Mutating a nanobody against a TonB C-terminal domain

The target is a TonB C-terminal domain-containing protein from unclassified candidate division NC10.

Target sequence: MGRGAGDAGAGTGGASLAGVLRSIRTKIEQARIYPDAARREGIQGTVDLRFRIAADGSVEAMEILRSSGHRILDEASAQTIRRAAPYPRVPGWVRLPLSYRLDR

Starting nanobody, numbered sequentially along the chain: QVQLVESGGGLVQAGGSLRLSCAASGFTFEYRRMYWYRQAPGKEREWVAAIGLFDGKTEYADSVKGRFTISRDNAKNTVYLQMNSLKPEDTAVYYCYVPAPDDYWGQGTQVTVSA

Computed backbone of the complex, before any changes:
Amino acid sequence: MGRGAGDAGAGTGGASLAGVLRSIRTKIEQARIYPDAARREGIQGTVDLRFRIAADGSVEAMEILRSSGHRILDEASAQTIRRAAPYPRVPGWVRLPLSYRLDR
Amino acid sequence: QVQLVESGGGLVQAGGSLRLSCAASGFTFEYRRMYWYRQAPGKEREWVAAIGLFDGKTEYADSVKGRFTISRDNAKNTVYLQMNSLKPEDTAVYYCYVPAPDDYWGQGTQVTVSA
Repeated sequence: MGRGAGDAGAGTGGASLAGVLRSIRTKIEQARIYPDAARREGIQGTVDLRFRIAADGSVEAMEILRSSGHRILDEASAQTIRRAAPYPRVPGWVRLPLSYRLDR
Repeated sequence: QVQLVESGGGLVQAGGSLRLSCAASGFTFEYRRMYWYRQAPGKEREWVAAIGLFDGKTEYADSVKGRFTISRDNAKNTVYLQMNSLKPEDTAVYYCYVPAPDDYWGQGTQVTVSA
């Protein structure tokens, strides 16, 4: 019985920086949680952040480049990035927005 | 500007204890993983311990596990290294290190462990 699931072309060889960055952003988006208190009060916004990844994949530094205007969203975003570690290593800073929009 | 100021080093007999402190300023302290490194005479600088962002996870070099404890006080912008059961091999200059926005090293504090 073959164990061929993913063995043809399954390696990480040829992974582009763009592909690795998409994987990082996907991890973060999957970990994002809209704070209940913010949802109840109708608080929306976008946090623009950057962070650096240590050799072991943990977050070693983070900066909020542009606040959402609401501490609750800013803090939720920073905690999401920490919680979604470990990450694949990339050189330098990873920058992304995290947006909080209500479905209504 | 970033500042890291280590203190608490000194001369201690083997089996003794010391507590190092690193006071930090010039950056958002809780958004940084903080590190202790050491450099013994004639040797390369080596990693000792790390503590993650916020109240994050601690990690240690094998040579110090069970004897050293890293901690942080985010209200005081300070990271600590409690060193117990000290050995002569722990003799070194101990450095606090923070990554980002640029990598920054403190001036170091000398720890000397006598037999």

All structures and outcomes here are computed predictions, untested by experiment.

The first mutant is Y31K, in CDR1. Binder Tyr31 makes a backbone hydrogen bond with target Met62 and packs against Met62 and Ile64. The predicted effect on target engagement is a large drop from the starting design, which stays in place. The lysine mutant has no reliable bound pose. A flexible, charged side chain is probably a poor substitute for a ring on this hydrophobic patch.

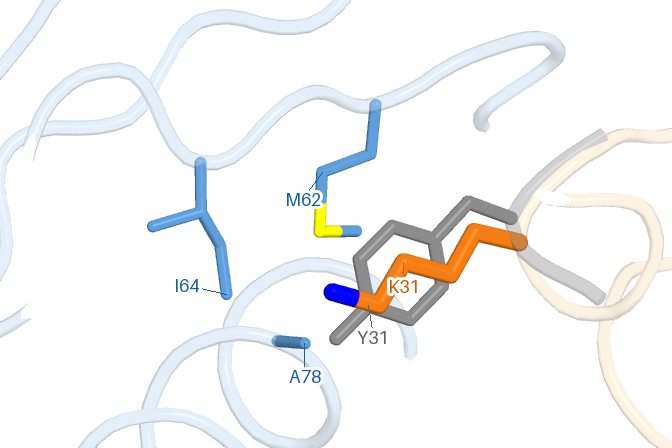
Y31K laid onto the earlier design's pose, with the old side chain gray, the new one orange and target Met62, Ile64 and Ala78 blue. Each close-up shows one of several predicted models, with close polar atoms joined by dashes; some don't hold up in repeat predictions, and the text doesn't count them.

Next is E59R, in CDR2. Binder Glu59 sits near another negative charge, Asp56 in a target loop. For E59R, predicted binding is higher, and this becomes the best design so far. Arg59 forms a salt bridge with target Asp56. The gain could come from the new attraction, the end of the repulsion, or both.

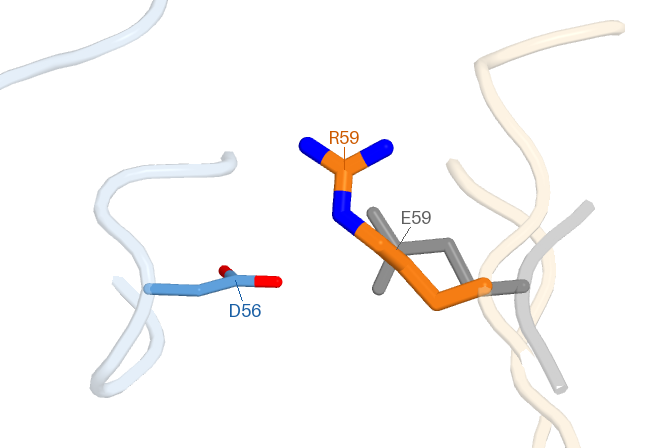
E59R beside target Asp56.

R32S changes CDR1, where binder Arg32 lies along a target strand, packing against Ala61, hydrogen bonding to the Met62 backbone and forming a salt bridge with Glu63. Honestly, this mutant looks like a big step backward in the prediction, and it is dropped. Ser32 only grazes target Glu60 and Ala61. It seems too short to replace any of arginine's interactions.

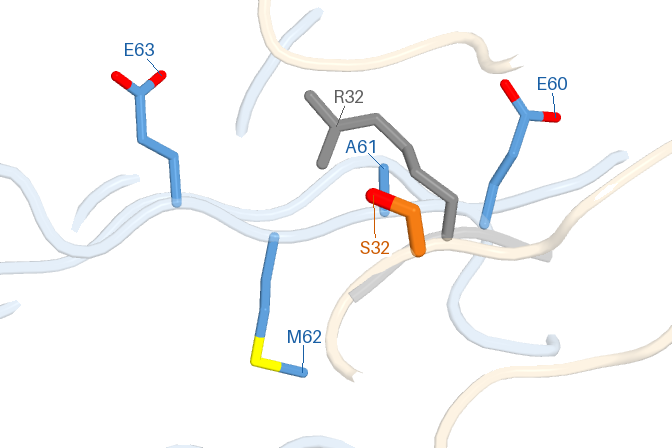
R32S with target Glu60, Ala61, Met62 and Glu63.

R32Y replaces the same arginine, with its contacts to target Ala61, Met62 and Glu63, by an aromatic residue. The variant is expected to bind far less tightly than the best design so far, so Arg32 stays. No convincing complex emerges. Bulk and a hydroxyl apparently cannot stand in for a flexible, positively charged side chain.

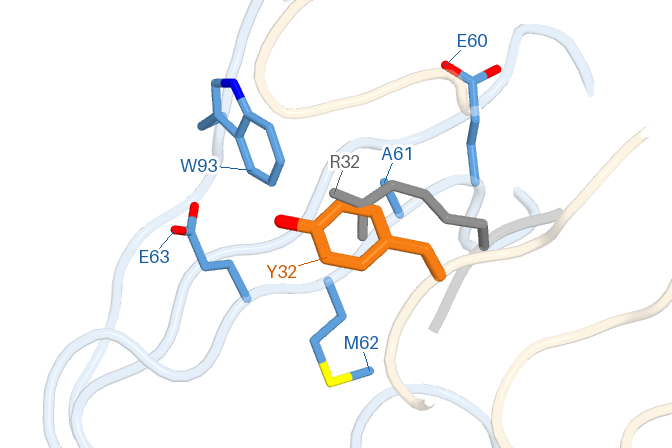
R32Y with target Glu60, Ala61, Met62, Glu63 and Trp93.

R32M puts a long, neutral side chain where arginine reaches target residues Ala61 to Glu63. Modelled target engagement is reduced relative to the best design so far, and the mutation is discarded. Met32 keeps the Ala61 packing but neither polar interaction. Elsewhere, binder Asp55 gains a salt bridge with target Arg82 and binder Pro99 a backbone hydrogen bond to target Arg52, while binder Leu53 and Ala100 lose their packing on target Glu60 and Arg52, respectively. The loss is milder than with serine or tyrosine, suggesting that arginine's stem and charged tip both contribute.

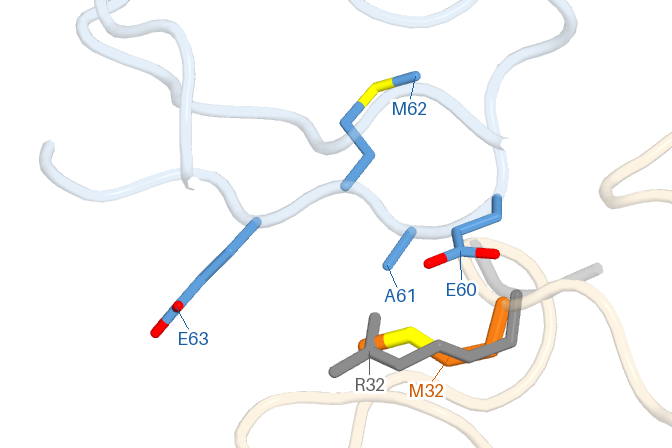
R32M with target Glu60, Ala61, Met62 and Glu63.

R59A shortens binder Arg59, the salt-bridge partner of target Asp56. For R59A, predicted binding holds steady, and Arg59 is retained. Ala59 makes no lasting contact with the target. The earlier gain therefore probably owes more to removing glutamate's charge than to adding the bridge.

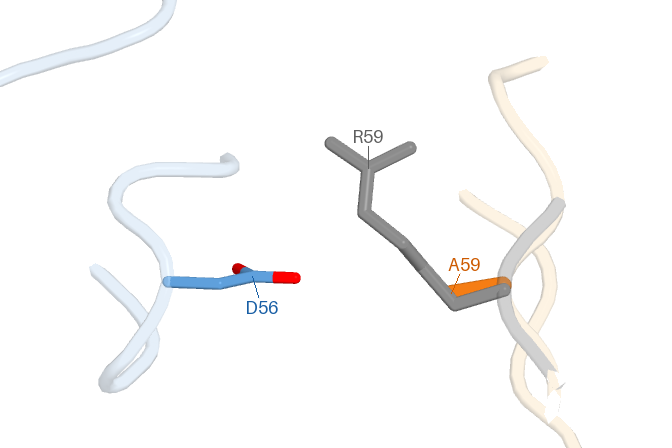
R59A beside target Asp56.

F54L is in CDR2, where binder Phe54 rests against Ala78, Gln79 and Arg82 on a target helix. The mutant looks like an improvement in predicted binding and becomes the best design so far, together with E59R. Leu54 touches the same three residues, so the contacts alone do not explain the gain. A smaller aliphatic side chain may simply fit the helix surface more comfortably.

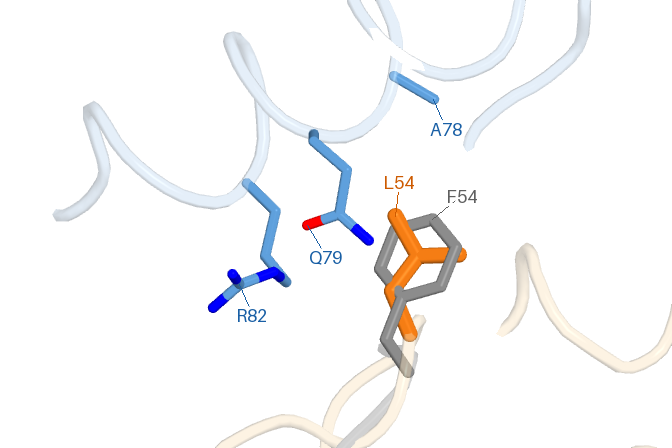
F54L with target Ala78, Gln79 and Arg82.

P101Y is in CDR3, where binder Pro101 just brushes target Arg52 and Trp93. The variant is predicted to bind less tightly than the best design so far and is set aside. Tyr101 hydrogen bonds to target Arg50, and binder Leu53 picks up packing on target Ala61. These additions do not account for the decline; perhaps proline's rigidity helps shape the loop.

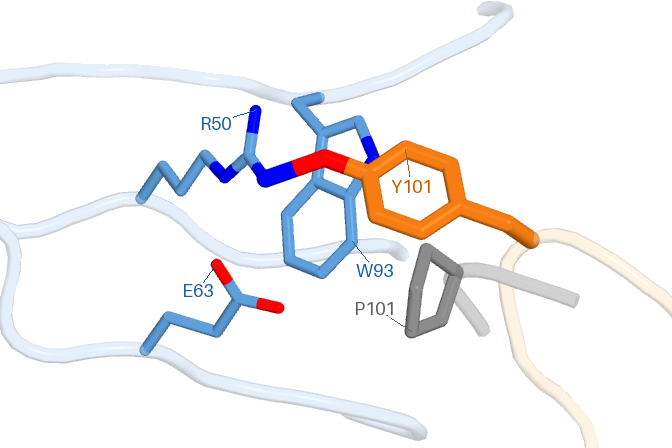
P101Y with target Arg50, Glu63 and Trp93.

R33I returns to CDR1. Binder Arg33 forms a salt bridge with target Asp56, hydrogen bonds to Ser58, and both packs against Glu60 and pairs with its backbone. Computed target engagement falls far below that of the best design so far, and Arg33 stays. The mutant has no dependable pose on the target. Short, branched and nonpolar, isoleucine likely leaves this acidic, polar site without a partner.

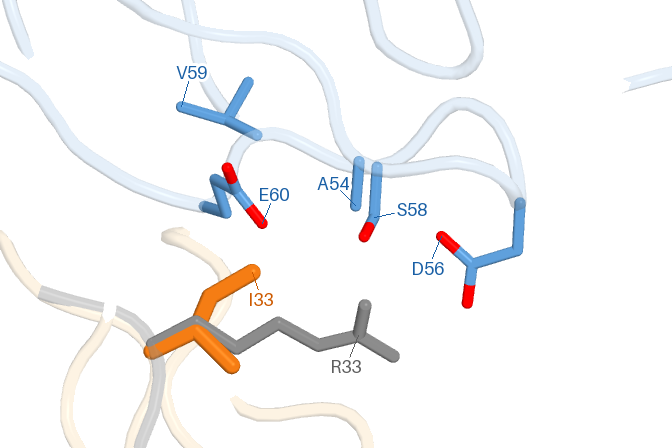
R33I laid onto the earlier design's pose, with target Ala54, Asp56, Ser58, Val59 and Glu60.

G56S changes binder Gly56, a CDR2 residue with no persistent target contact. For G56S, modelled binding is about the same, and the mutation is not carried forward. Ser56 also stays clear of the target, which probably explains why the small addition matters so little.

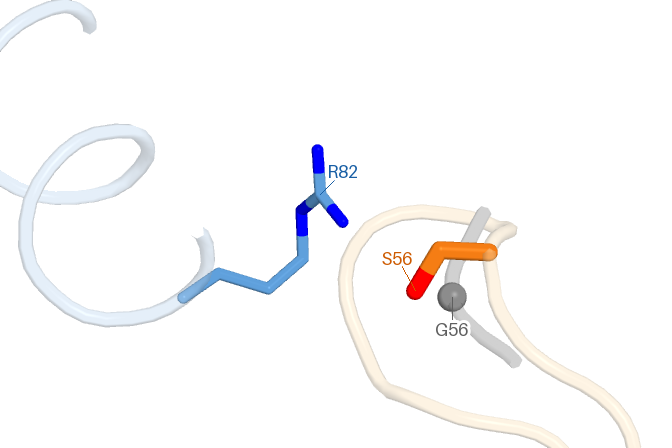
G56S with target Arg82.

L53I swaps one isomer for another in CDR2. Binder Leu53 currently packs against target Val59 and Met62. Honestly, the mutant looks like a step forward in the prediction, and L53I joins E59R and F54L in the best design so far. Ile53 keeps target Val59 and trades Met62 for Arg82. Branching nearer the backbone may help it fit between the target's loop and helix.

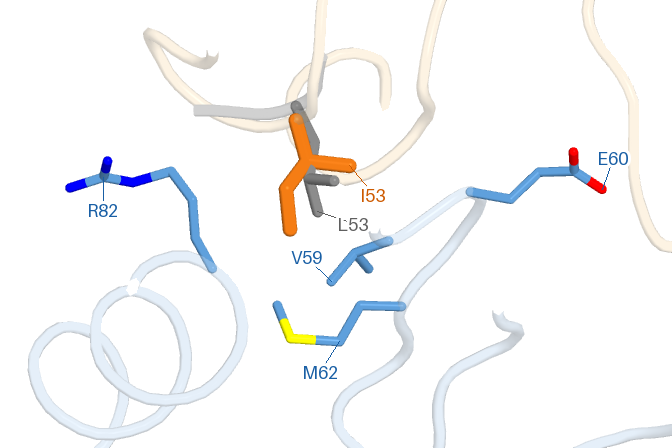
L53I with target Val59, Glu60, Met62 and Arg82.

I53P replaces that isoleucine, now lying against target Val59 and Arg82. The variant is expected to bind less tightly than the best design so far, so Ile53 is kept. Pro53 packs against target Val59 and Met62, and binder Leu54 also reaches Met62. However, binder Arg32 loses its hydrogen bond to the Met62 backbone and its salt bridge with Glu63. Proline may reshape CDR2 enough to disturb the neighboring CDR1.

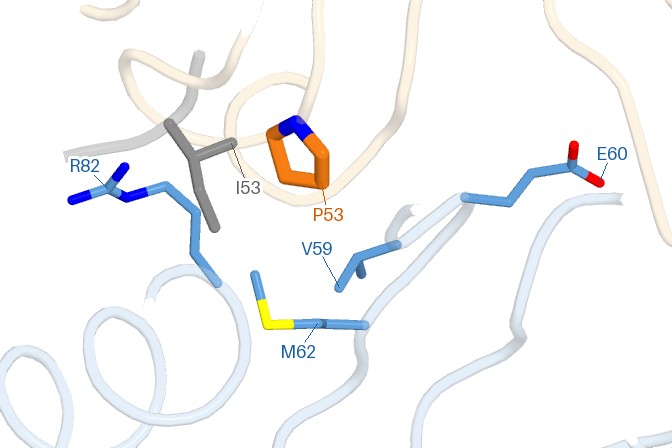
I53P with target Val59, Glu60, Met62 and Arg82.

R33K exchanges positive residues at the binder position that engages target Asp56, Ser58 and Glu60. Predicted target engagement is comparable to that of the best design so far, which keeps Arg33. Lys33 reproduces all of arginine's contacts, although binder Tyr35 loses its hydrogen bond to target Glu60. Set beside R33I, this suggests that the site needs length and positive charge, which either residue supplies.

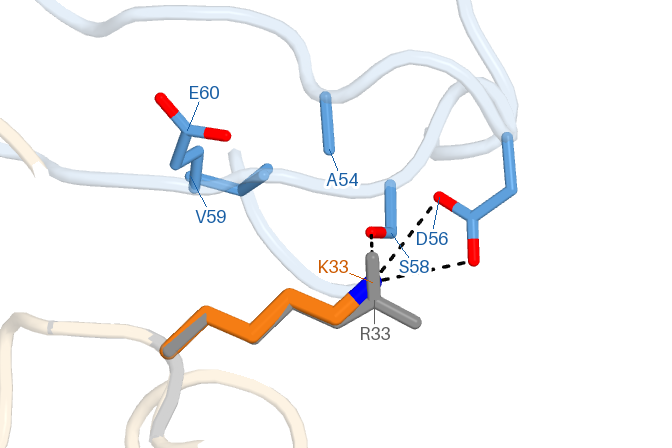
R33K with target Ala54, Asp56, Ser58, Val59 and Glu60.

A100F enlarges binder Ala100 in CDR3, which at this stage only skims target Arg52 and Ala61. For A100F, computed binding is essentially unchanged, and Ala100 remains. Phe100 packs against target Arg52, Ala61 and Trp93. There is apparently room for a ring, but the added contact brings no clear benefit.

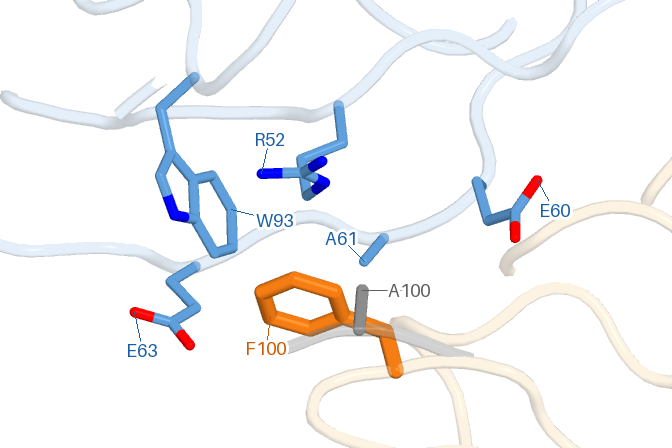
A100F with target Arg52, Glu60, Ala61, Glu63 and Trp93.

Y31W enlarges the ring of binder Tyr31, which pairs with the target Met62 backbone and now packs against Met62, Ile64 and Ala78. In the prediction, this mutant looks like a major step backward, and it is dropped. Trp31 keeps the backbone bond and the Met62 and Ile64 packing, but touches Glu63 instead of Ala78. Binder Ala100 gains packing on target Arg52. These modest shifts hardly explain so large a loss, though the bigger ring may not fit where tyrosine does.

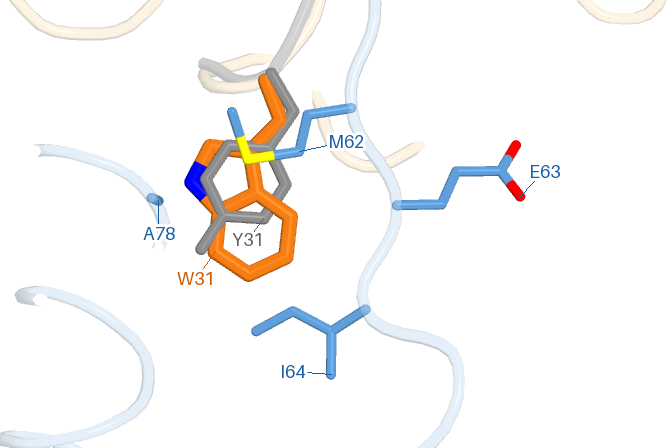
Y31W with target Met62, Glu63, Ile64 and Ala78.

R59P replaces binder Arg59, which both packs against target Asp56 and forms a salt bridge with it. The variant is predicted to bind about as well as the best design so far and is not adopted. Pro59 has no stable target contact, and the salt bridge between binder Asp55 and target Arg82 also disappears. As with alanine, avoiding a negative charge here seems to be enough.

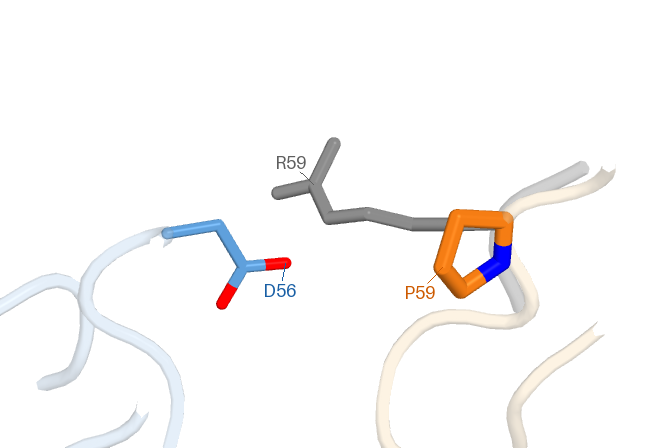
R59P beside target Asp56.

The best design overall carries L53I, F54L and E59R. It is predicted to bind far better than the starting nanobody, and its interface is modelled with confidence.

Final sequence: QVQLVESGGGLVQAGGSLRLSCAASGFTFEYRRMYWYRQAPGKEREWVAAIGILDGKTRYADSVKGRFTISRDNAKNTVYLQMNSLKPEDTAVYYCYVPAPDDYWGQGTQVTVSA

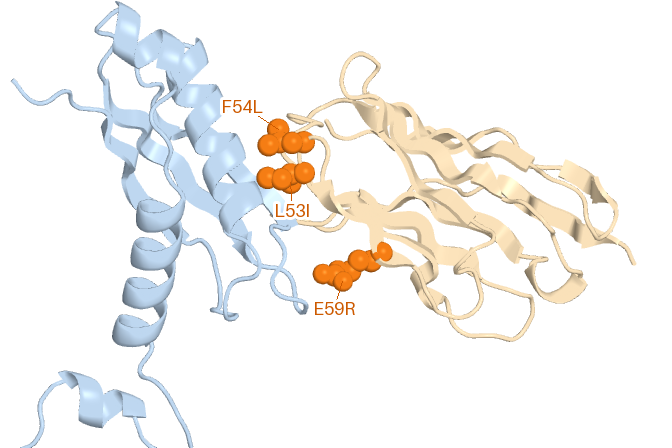
The final complex, with the target pale blue, the binder pale orange and side chains that differ from the start as orange spheres.

The predictions favor a binder whose CDR1 runs along the target strand from Glu60 to Ile64, with backbone hydrogen bonds from binder positions 31 and 33. Position 31 prefers tyrosine against target Met62, Ile64 and Ala78, with lysine and tryptophan both far worse. Position 32 wants arginine, reaching target Glu63 and the Met62 backbone; serine, tyrosine and methionine all fall short. Position 33 needs a long, positive side chain for target Asp56 and Ser58, so arginine or lysine suits it and isoleucine does not.

In CDR2, the predictions favor medium-sized aliphatic residues: isoleucine at 53 against target Val59 and Arg82, and leucine at 54 against the helix. Binder position 59 accepts arginine, alanine or proline, and the thing to avoid there appears to be a negative charge beside target Asp56. Proline at binder position 53 and tyrosine at 101 are also disfavored, while extra bulk at 100 adds contacts without improving predicted binding.